# Fitting a minibinder to an oxidoreductase domain

How do you bind a surface that mixes greasy side chains, charged groups and the polar backbone of a β-strand? Hydrophobic groups gain from being buried, whereas polar groups need new partners for the water they lose. That was the problem posed by our target, an NADP-dependent oxidoreductase domain-containing protein from the FCB group of bacteria.

The target sequence was: MKYRTLGQTGLRVSEIGLGAFPISGMQERSDRESFGWTGTEDAESIALIHRCEALGVNLIDTAEGYVDGHSEVLTGRALEGRRSRWVVATKVQPNLGIAEDEMNIGALRDRLHQACHDSLERIKTDYIDVYQLHAIPYDWAMETVMEVLEKLKQDGKIRWYFDQ

The starting minibinder, 67 residues long, was: SALERLIQRMLSIQREDPTLVVMPEVAGMQLWVVTEPNEPSPDEGLEDIRTVTDPDGNEIIVARPRQ

Structure prediction before any mutation:
């Protein structure tokens, strides 16, 4: 397994990554079935993660919105006792669960702090290696989003963040 | 192992055309060749999306980044 540096982070990642989302649902989001959406059991996904680890894979990418948070829960289960071996990337949707007419700077700040907390709890970890914006916020929001992300980094909850 | 063969096949496809995104699904998980920091997203900025079946029965999504 070959490794490369992830962007400017200094993190060494395997040339193969794992995505904890259902690909078979590229055309399909409406079924609201379990993680895997095609009947794949969590145990099969966890076994795959461990087999990939044995081959030198160390990058896993998930998101808070994947299967209503189940993707992050599964990631946490798979990485129990193994957390330091993995670079964990996840994502936040800044406006998820907030109506457009209720969105403001205060609501956005509270949402981002709560979202990070909830991701840490679902994954059962003290830190996220890479935290990504899963959607572009409004132009008026970008300064606030970046301030919160920097605060989360200063608090040690995330190591790196990307605004893409 | 079948997983090792799949990984070598992914790397071979990407090596022959470095502009391709190679994304097989195994056990409800997506594998991909890391070329950028967690990018591209599988369903954003992609075009010419195809699914091919490999000799072991794995479905491999092959696409191109949108220019």
């Amino acid at each position: 397994m070959k490794y490369r540096t992830l962007g400017q982070t200094g993190l060494r990642v395997s040339e193969i990554g794992l995505g904890a989302f259902p690909i078979s649902g590229m055309q399909e989001r409406s079924d609201r079935e379990s993680f895997g959406w095609t009947g794949t059991e969590d145990a099969e996904s966890i076994a795959l993660i461990h087999r990939c680890e044995a081959l030198g894979v160390n990058l896993i990418d998930t998101a808070e919105g994947y299967v209503d948070g189940h993707s992050e829960v599964l990631t946490g289960r798979a990485l129990e006792g193994r957390r330091s071996r993995w670079v964990v990337a996840t994502k936040v949707q800044p406006n998820l669960g907030i109506a457009e007419d209720e969105m403001n700077i205060g609501a956005l700040r509270d949402r981002l702090h709560q979202a990070c907390h909830d991701s840490l709890e679902r994954i059962k970890t003290d830190y996220i290696d890479v935290y990504q914006l899963h959607a572009i916020p409004y132009d008026w929001a970008m300064e606030t989003v970046m301030e919160v992300l920097e605060k989360l980094k200063q608090d040690g909850k995330i190591r790196w963040y990307f605004d893409q | 192992s079948a997983l090792e063969r799949l990984i070598q096949r992914m790397l071979s496809i990407q090596r022959e055309d470095p502009t391709l995104v190679v994304m097989p699904e195994v056990a409800g998980m997506q594998l991909w060749v890391v070329t950028e920091p967690n990018e591209p997203s599988p369903d954003e900025g992609l075009e010419d999306i195809r699914t091919v079946t490999d000799p072991d029965g794995n479905e491999i999504i092959v696409a191109r980044p949108r220019q």

Every structure and every effect on binding came from computational prediction, and none was measured.

In the starting model, the binder's first strand paired with the backbone of target Gly17 and Gly19, while its first helix and a loop lay against nearby hydrophobic residues. Each step began from the best design so far, which I will call the parent sequence.

## E4D and E25L

Following E4D and E25L, the binder was predicted to bind about as strongly as before. In its first helix, Glu4 had rested on target Leu55, which the shorter aspartate hardly reached. In its loop, Glu25 had only grazed target Ser24, and leucine found no lasting partner. Neither substitution was kept.

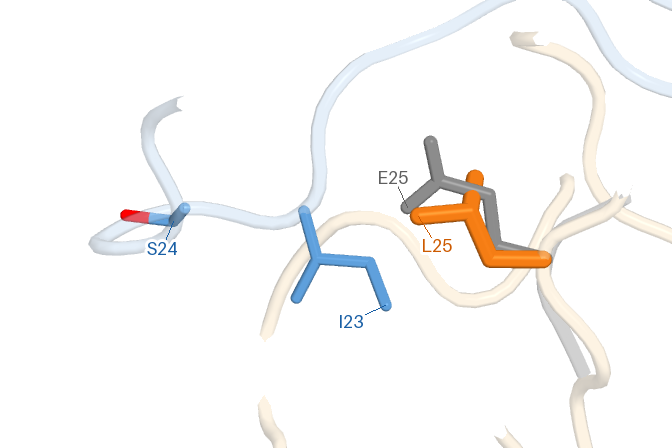
E25L is shown near target Ile23 and Ser24, with the old side chain gray, the new one orange and target residues blue. These views use one predicted model apiece and draw its polar contacts as dashes; only those that persist from model to model count as bonds in the text.

## M29K and W32F

On this prediction, M29K with W32F made binding weaker. Binder Met29 had reached from a loop into a pocket of target Leu18, Ala20, Ser45, Leu48 and Ile49. Lysine lost target Leu18 and Ile49 and touched Trp37. On the binder's strand, Phe32 preserved the backbone bond to target Gly17 but traded target Asp61 for Leu59. A charge in a greasy pocket was a plausible cause, although the smaller ring could also have mattered. The parent sequence stood.

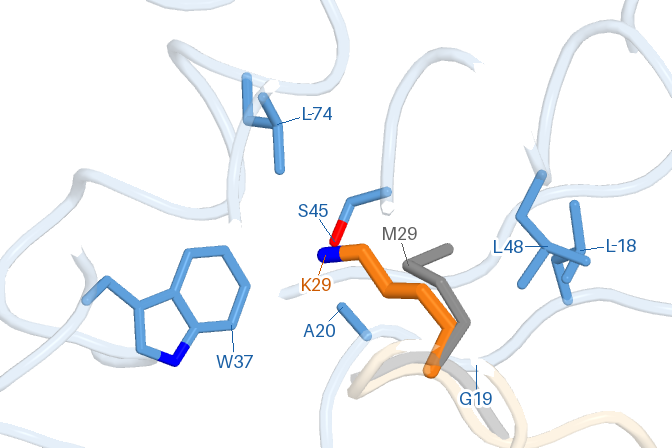
M29K is shown among target Leu18, Ala20, Trp37, Ser45 and Leu48.

## L3D and I61Y

Next came L3D and I61Y, and the computed outcome was essentially no change. Binder Leu3 had lain against Leu48, Arg51, Cys52 and Leu55 on a target helix. Aspartate replaced that packing with a salt bridge to target Arg51, perhaps a fair exchange. On the binder's third strand, Tyr61 met target Ile23 just as isoleucine had. The pair was set aside.

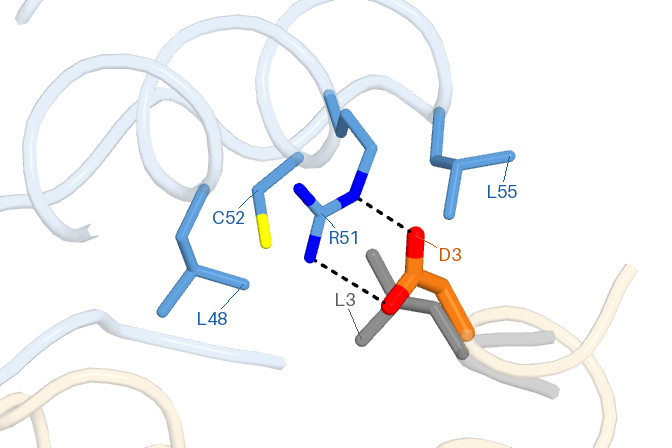
L3D is shown beside target Leu48, Arg51, Cys52 and Leu55.

## P40L

Following P40L, the binder was predicted to bind more strongly. This loop proline had made no lasting contact, but leucine reached target Leu6 and Gln132. Its binder neighbor Glu39 also settled against target Leu6 and hydrogen-bonded to the backbone of target Gly7. A longer hydrophobic side chain and a freer backbone may both have helped the loop engage. This design became the parent sequence.

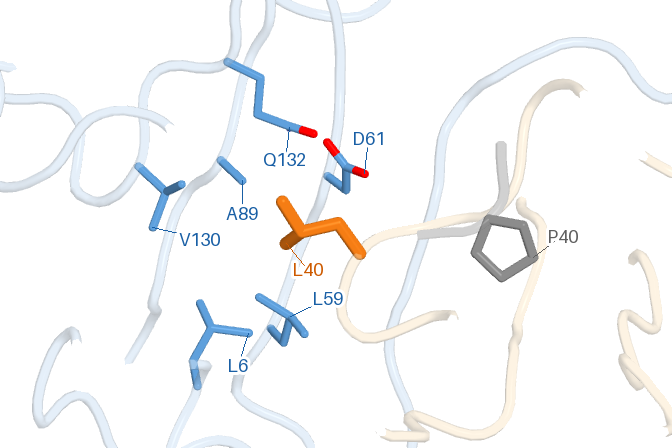
P40L is shown near target Leu6, Val130 and Gln132, with the old binder laid onto the new pose.

## Q30L

On this prediction, Q30L left binding much the same. This strand position bonded to target Gly19 through its backbone, which leucine could do as well as glutamine, and both side chains touched target Phe21 and Ile23. Binder Met23 and Ile49 also picked up target Met26, without evident benefit. The parent sequence was unchanged.

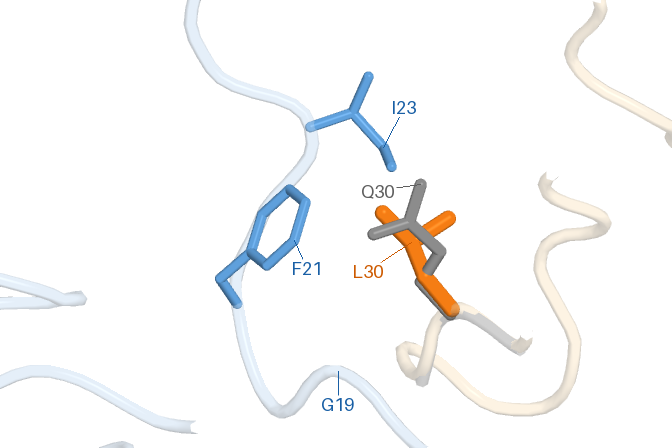
Q30L is shown with target Gly19, Phe21 and Ile23.

## E4F and M10I

The first helix received E4F and M10I, and the modelled outcome was no real change. Despite its size, binder Phe4 only brushed target Leu55, where glutamate had made fuller contact. Binder Ile10 took over methionine's contact with target Ile16, one hydrophobic group standing in for another. Neither went forward.

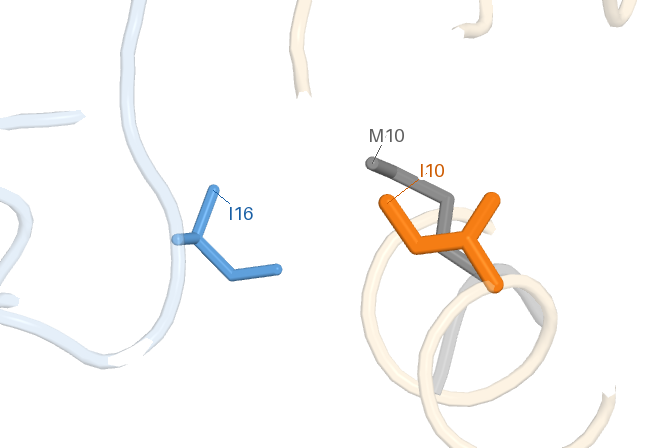
M10I is shown beside target Ile16.

## E39P

Following E39P, the binder was expected to hold the target about as strongly as before. Proline gave up the loop's hydrogen bond to target Gly7, stayed against target Leu6 and added target Phe162. The new nonpolar contact may have offset the lost polar one. The parent sequence kept Glu39.

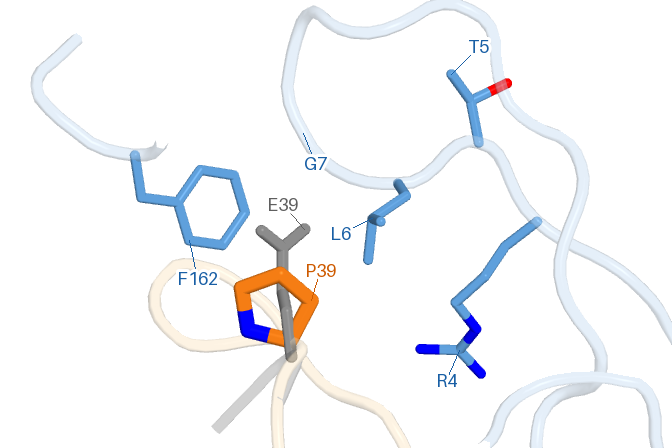
E39P is shown with target Leu6, Gly7 and Phe162.

## M10N

On this prediction, M10N weakened binding. Methionine, and isoleucine in the earlier step, had reached from the binder's helix to target Ile16, whereas asparagine had no stable contact. A small polar amide apparently suited that hydrocarbon surface poorly. New contacts elsewhere, with target Tyr66 and Met26, did not compensate, and the substitution was dropped.

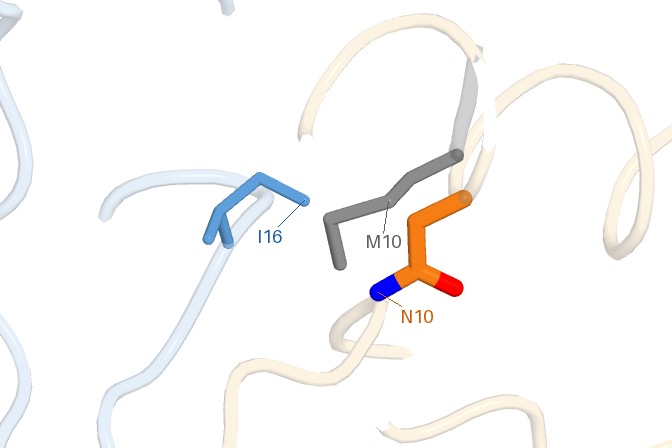
M10N is shown beside target Ile16.

## W32D

The next substitution was W32D, and the computed outcome was a decline. Binder Trp32 had spread across target Gly17, Leu18, Gly19, Leu59 and Asp61. Aspartate retained only the backbone bond to Gly17, and nearby packing suffered too, including that of binder Leu31 against target Ile16. Strand pairing alone seemed insufficient, and a negative charge near target Asp61 may have added repulsion. The binder kept its tryptophan.

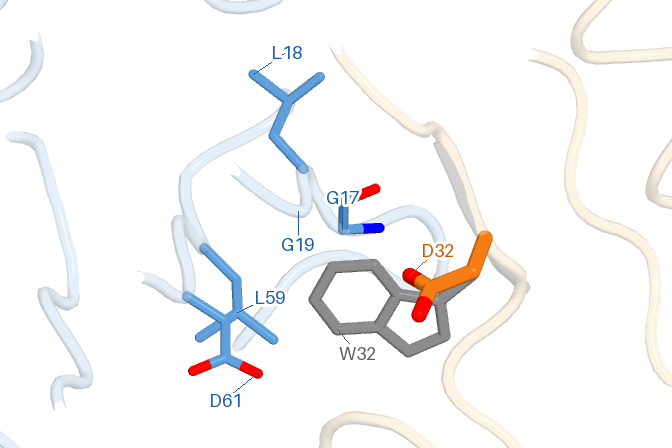
W32D is shown with target Gly17, Leu18, Gly19, Leu59 and Asp61.

## L11K and M29R

Following L11K and M29R, the binder was predicted to bind more weakly. In its helix, Lys11 preserved leucine's contacts with target Glu15 and Ile16 and added a salt bridge to that glutamate. Binder Arg29 hydrogen-bonded to target Ser45 but lost target Leu18 and Ala20. I would suspect the charge in the pocket again, though this step did not isolate it. Both substitutions were discarded.

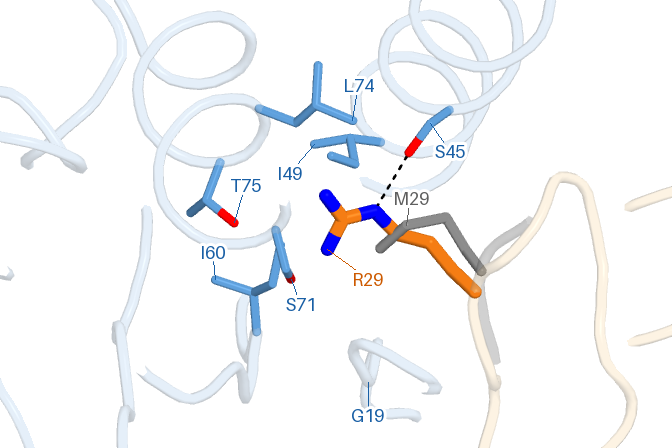
M29R is shown among target Gly19, Ser45, Ile49 and Ile60.

## M29L

On this prediction, M29L made little difference to binding. Leucine touched the same target residues as methionine: Leu18, Ala20, Ser45, Leu48 and Ile49. That suggested the pocket needed hydrophobic bulk, with no special requirement for sulfur. Methionine remained in the parent sequence.

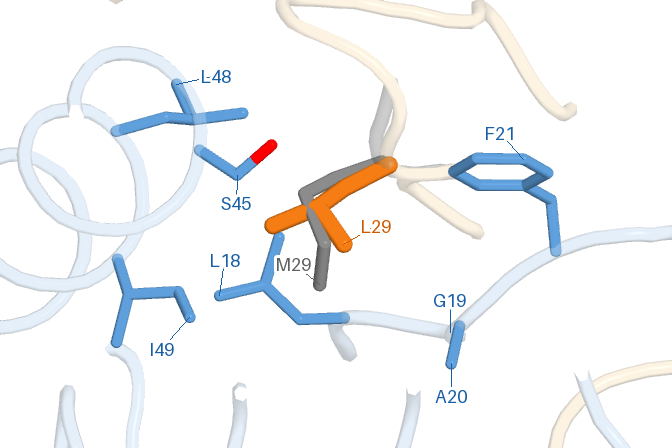
M29L is shown among target Leu18, Ala20, Ser45, Leu48 and Ile49.

## S41V

A binder loop received S41V, and the modelled outcome was no appreciable change. Valine lost serine's side-chain hydrogen bond to target Asp61 and its contact with target Phe21. It still lay against that aspartate and bonded to it through the backbone, so the hydroxyl appeared dispensable. The substitution was not adopted.

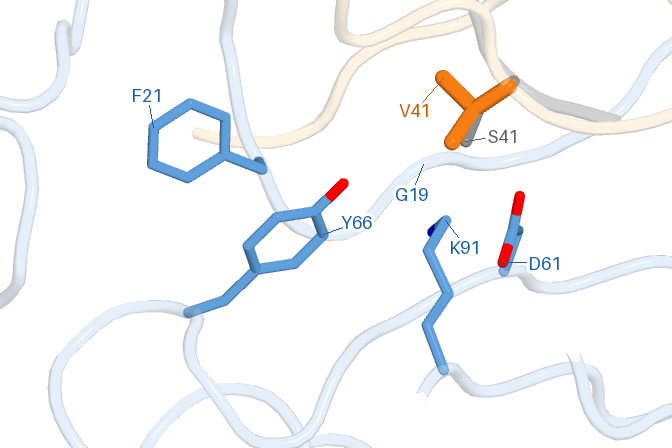
S41V is shown near target Phe21, Asp61 and Tyr66.

## M29S

Following M29S, the binder was predicted to bind far more weakly. Where methionine had filled the pocket, serine merely skimmed target Gly19 and Ala20. The losses spread, as binder Met10, Val26 and Ala27 lost their packing against target Ile16, Leu48 and Glu44, respectively. Taken with the leucine result, this implied that a sizeable hydrophobic group here anchored the surrounding interface. The parent sequence stood.

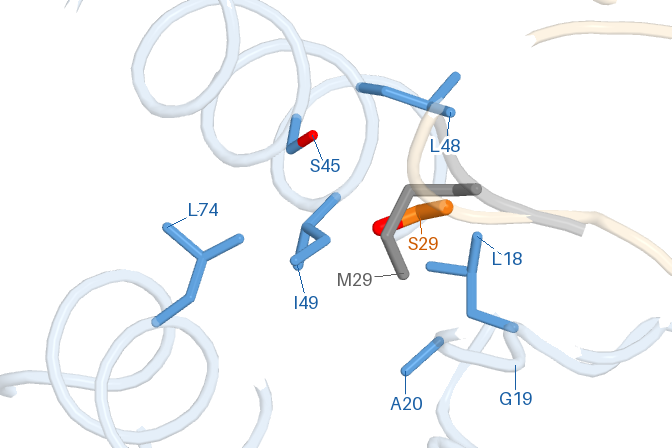
M29S is shown among target Leu18, Gly19, Ala20, Leu48 and Ile49.

## L11Y and L31F

On this prediction, L11Y with L31F left binding about where it was. Binder Tyr11 stayed against target Glu15 and Ile16 and added a hydrogen bond to the glutamate. On the binder's strand, Phe31 kept target Leu18 but exchanged Ile16 for Leu48 and Cys52. Contacts elsewhere came and went, so the larger rings seemed mainly to redistribute the packing. Neither was retained.

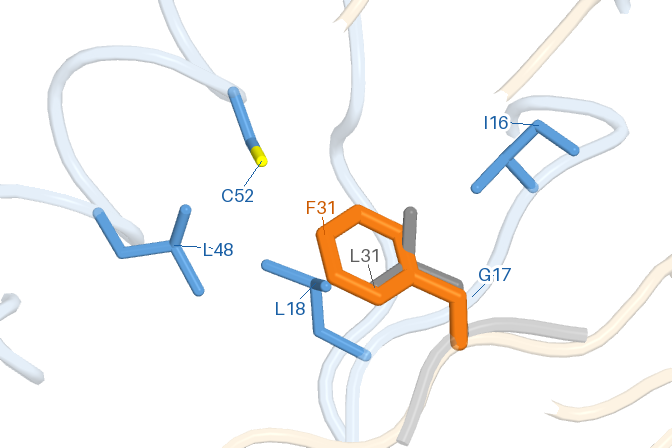
L31F is shown with target Ile16, Leu18, Leu48 and Cys52.

## A27M

Then came A27M, and the computed outcome was effectively no change. Like alanine, methionine at this loop position touched target Glu44 and Leu48 and bonded through its backbone to target Ser45. The extra length found no new partner, and alanine stayed.

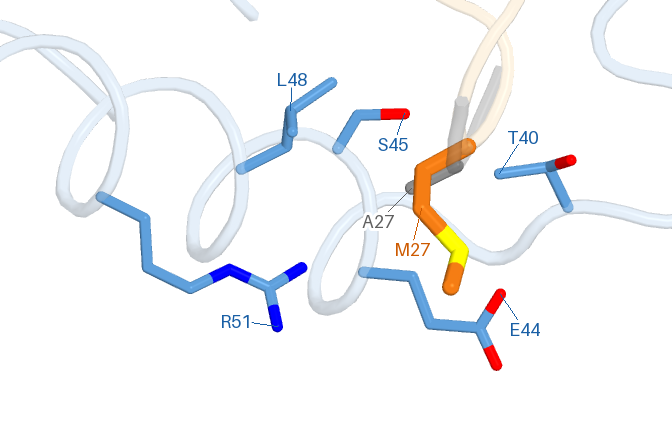
A27M is shown near target Glu44, Ser45 and Leu48.

## Q30L and P37K

Following Q30L and P37K, the binder was predicted to bind more strongly. Binder Leu30 kept the backbone bond to target Gly19, though its packing narrowed to target Phe21. At binder loop position 37, neither proline nor lysine held a contact. Since Q30L alone had changed little in the same parent sequence, the gain presumably involved P37K, alone or in combination, but the contacts did not explain it. Both entered the parent sequence.

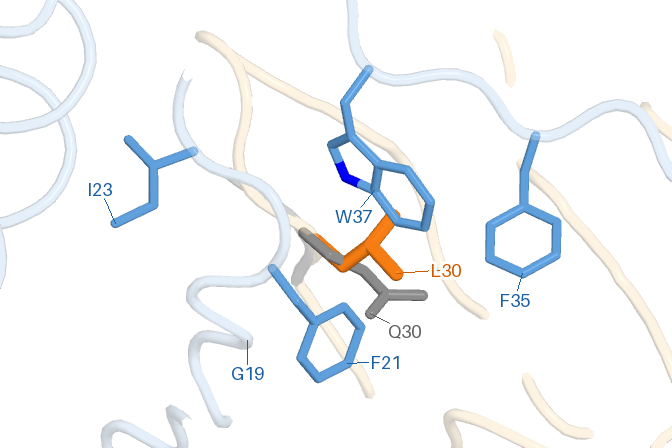
Q30L is shown with target Gly19, Phe21, Ile23, Phe35 and Trp37.

## T35W

On this prediction, T35W made binding weaker. Threonine and tryptophan alike only grazed target Arg4, so the contacts offered no reason. The bulky ring might have disturbed the binder's loop, but that was only a possibility. Threonine was retained.

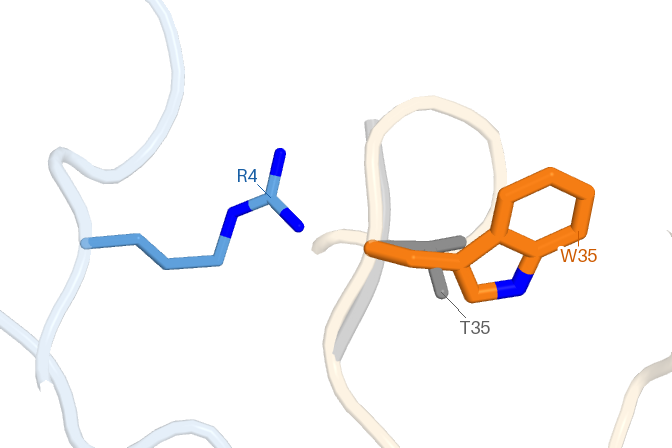
T35W is shown beside target Arg4.

## R9S

The first helix received R9S, and the modelled outcome was an improvement. Neither arginine nor serine had a lasting contact with the target, and binder Val34 actually lost a backbone hydrogen bond to target Arg4. The contacts therefore left this gain unexplained. The substitution was carried forward.

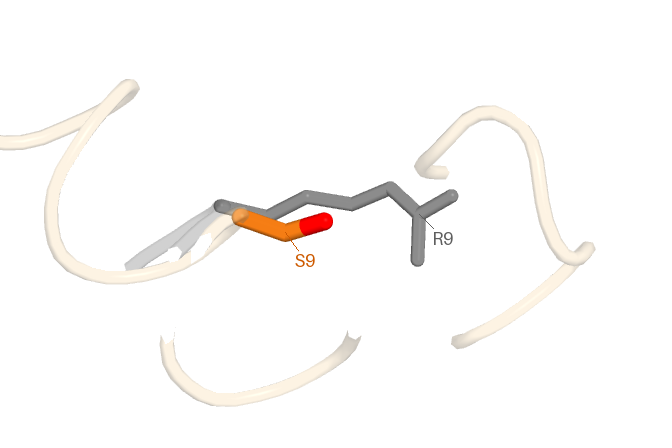
R9S is shown with no target residue close enough to be drawn.

## The design with R9S, Q30L, P37K and P40L

The best design overall was: SALERLIQSMLSIQREDPTLVVMPEVAGMLLWVVTEKNELSPDEGLEDIRTVTDPDGNEIIVARPRQ

It was predicted to bind far better than the starting design, and its interface was modelled with confidence.

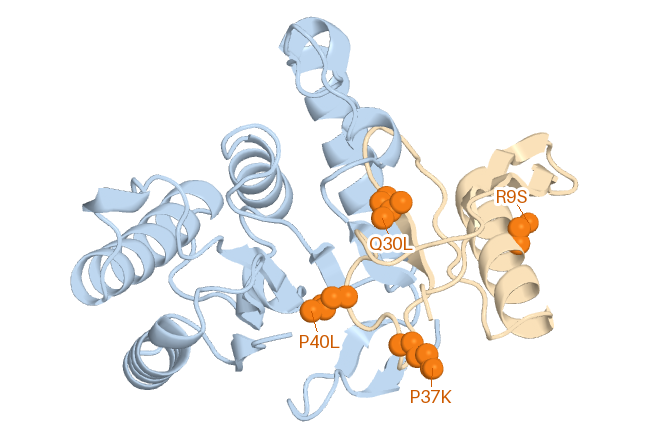
The whole final complex is shown with the target pale blue, the binder pale orange and side chains that differ from the start as orange spheres.

So what did this target want? The predictions favored a binder whose backbone, at positions 30, 32 and 34, paired with target Gly19, Gly17 and Glu15, with hydrophobic side chains packed around that seam. They favored methionine or leucine at binder position 29, in the pocket by target Leu18 and Ile49, and a broad aromatic group, tryptophan, at binder position 32. They also favored a nonpolar side chain at binder position 10 to cover target Ile16, and leucine at binder position 40 to reach target Leu6 and Gln132.

Binder positions 3, 4, 27, 39 and 41 appeared more forgiving, while Ser9 and the pair of Leu30 and Lys37 were favored without a clear structural reason. The choices to avoid in the binder, on these predictions, were asparagine at 10, aspartate at 32, tryptophan at 35, probably a positive charge at 29, and above all a small polar residue in place of that position's hydrophobic anchor.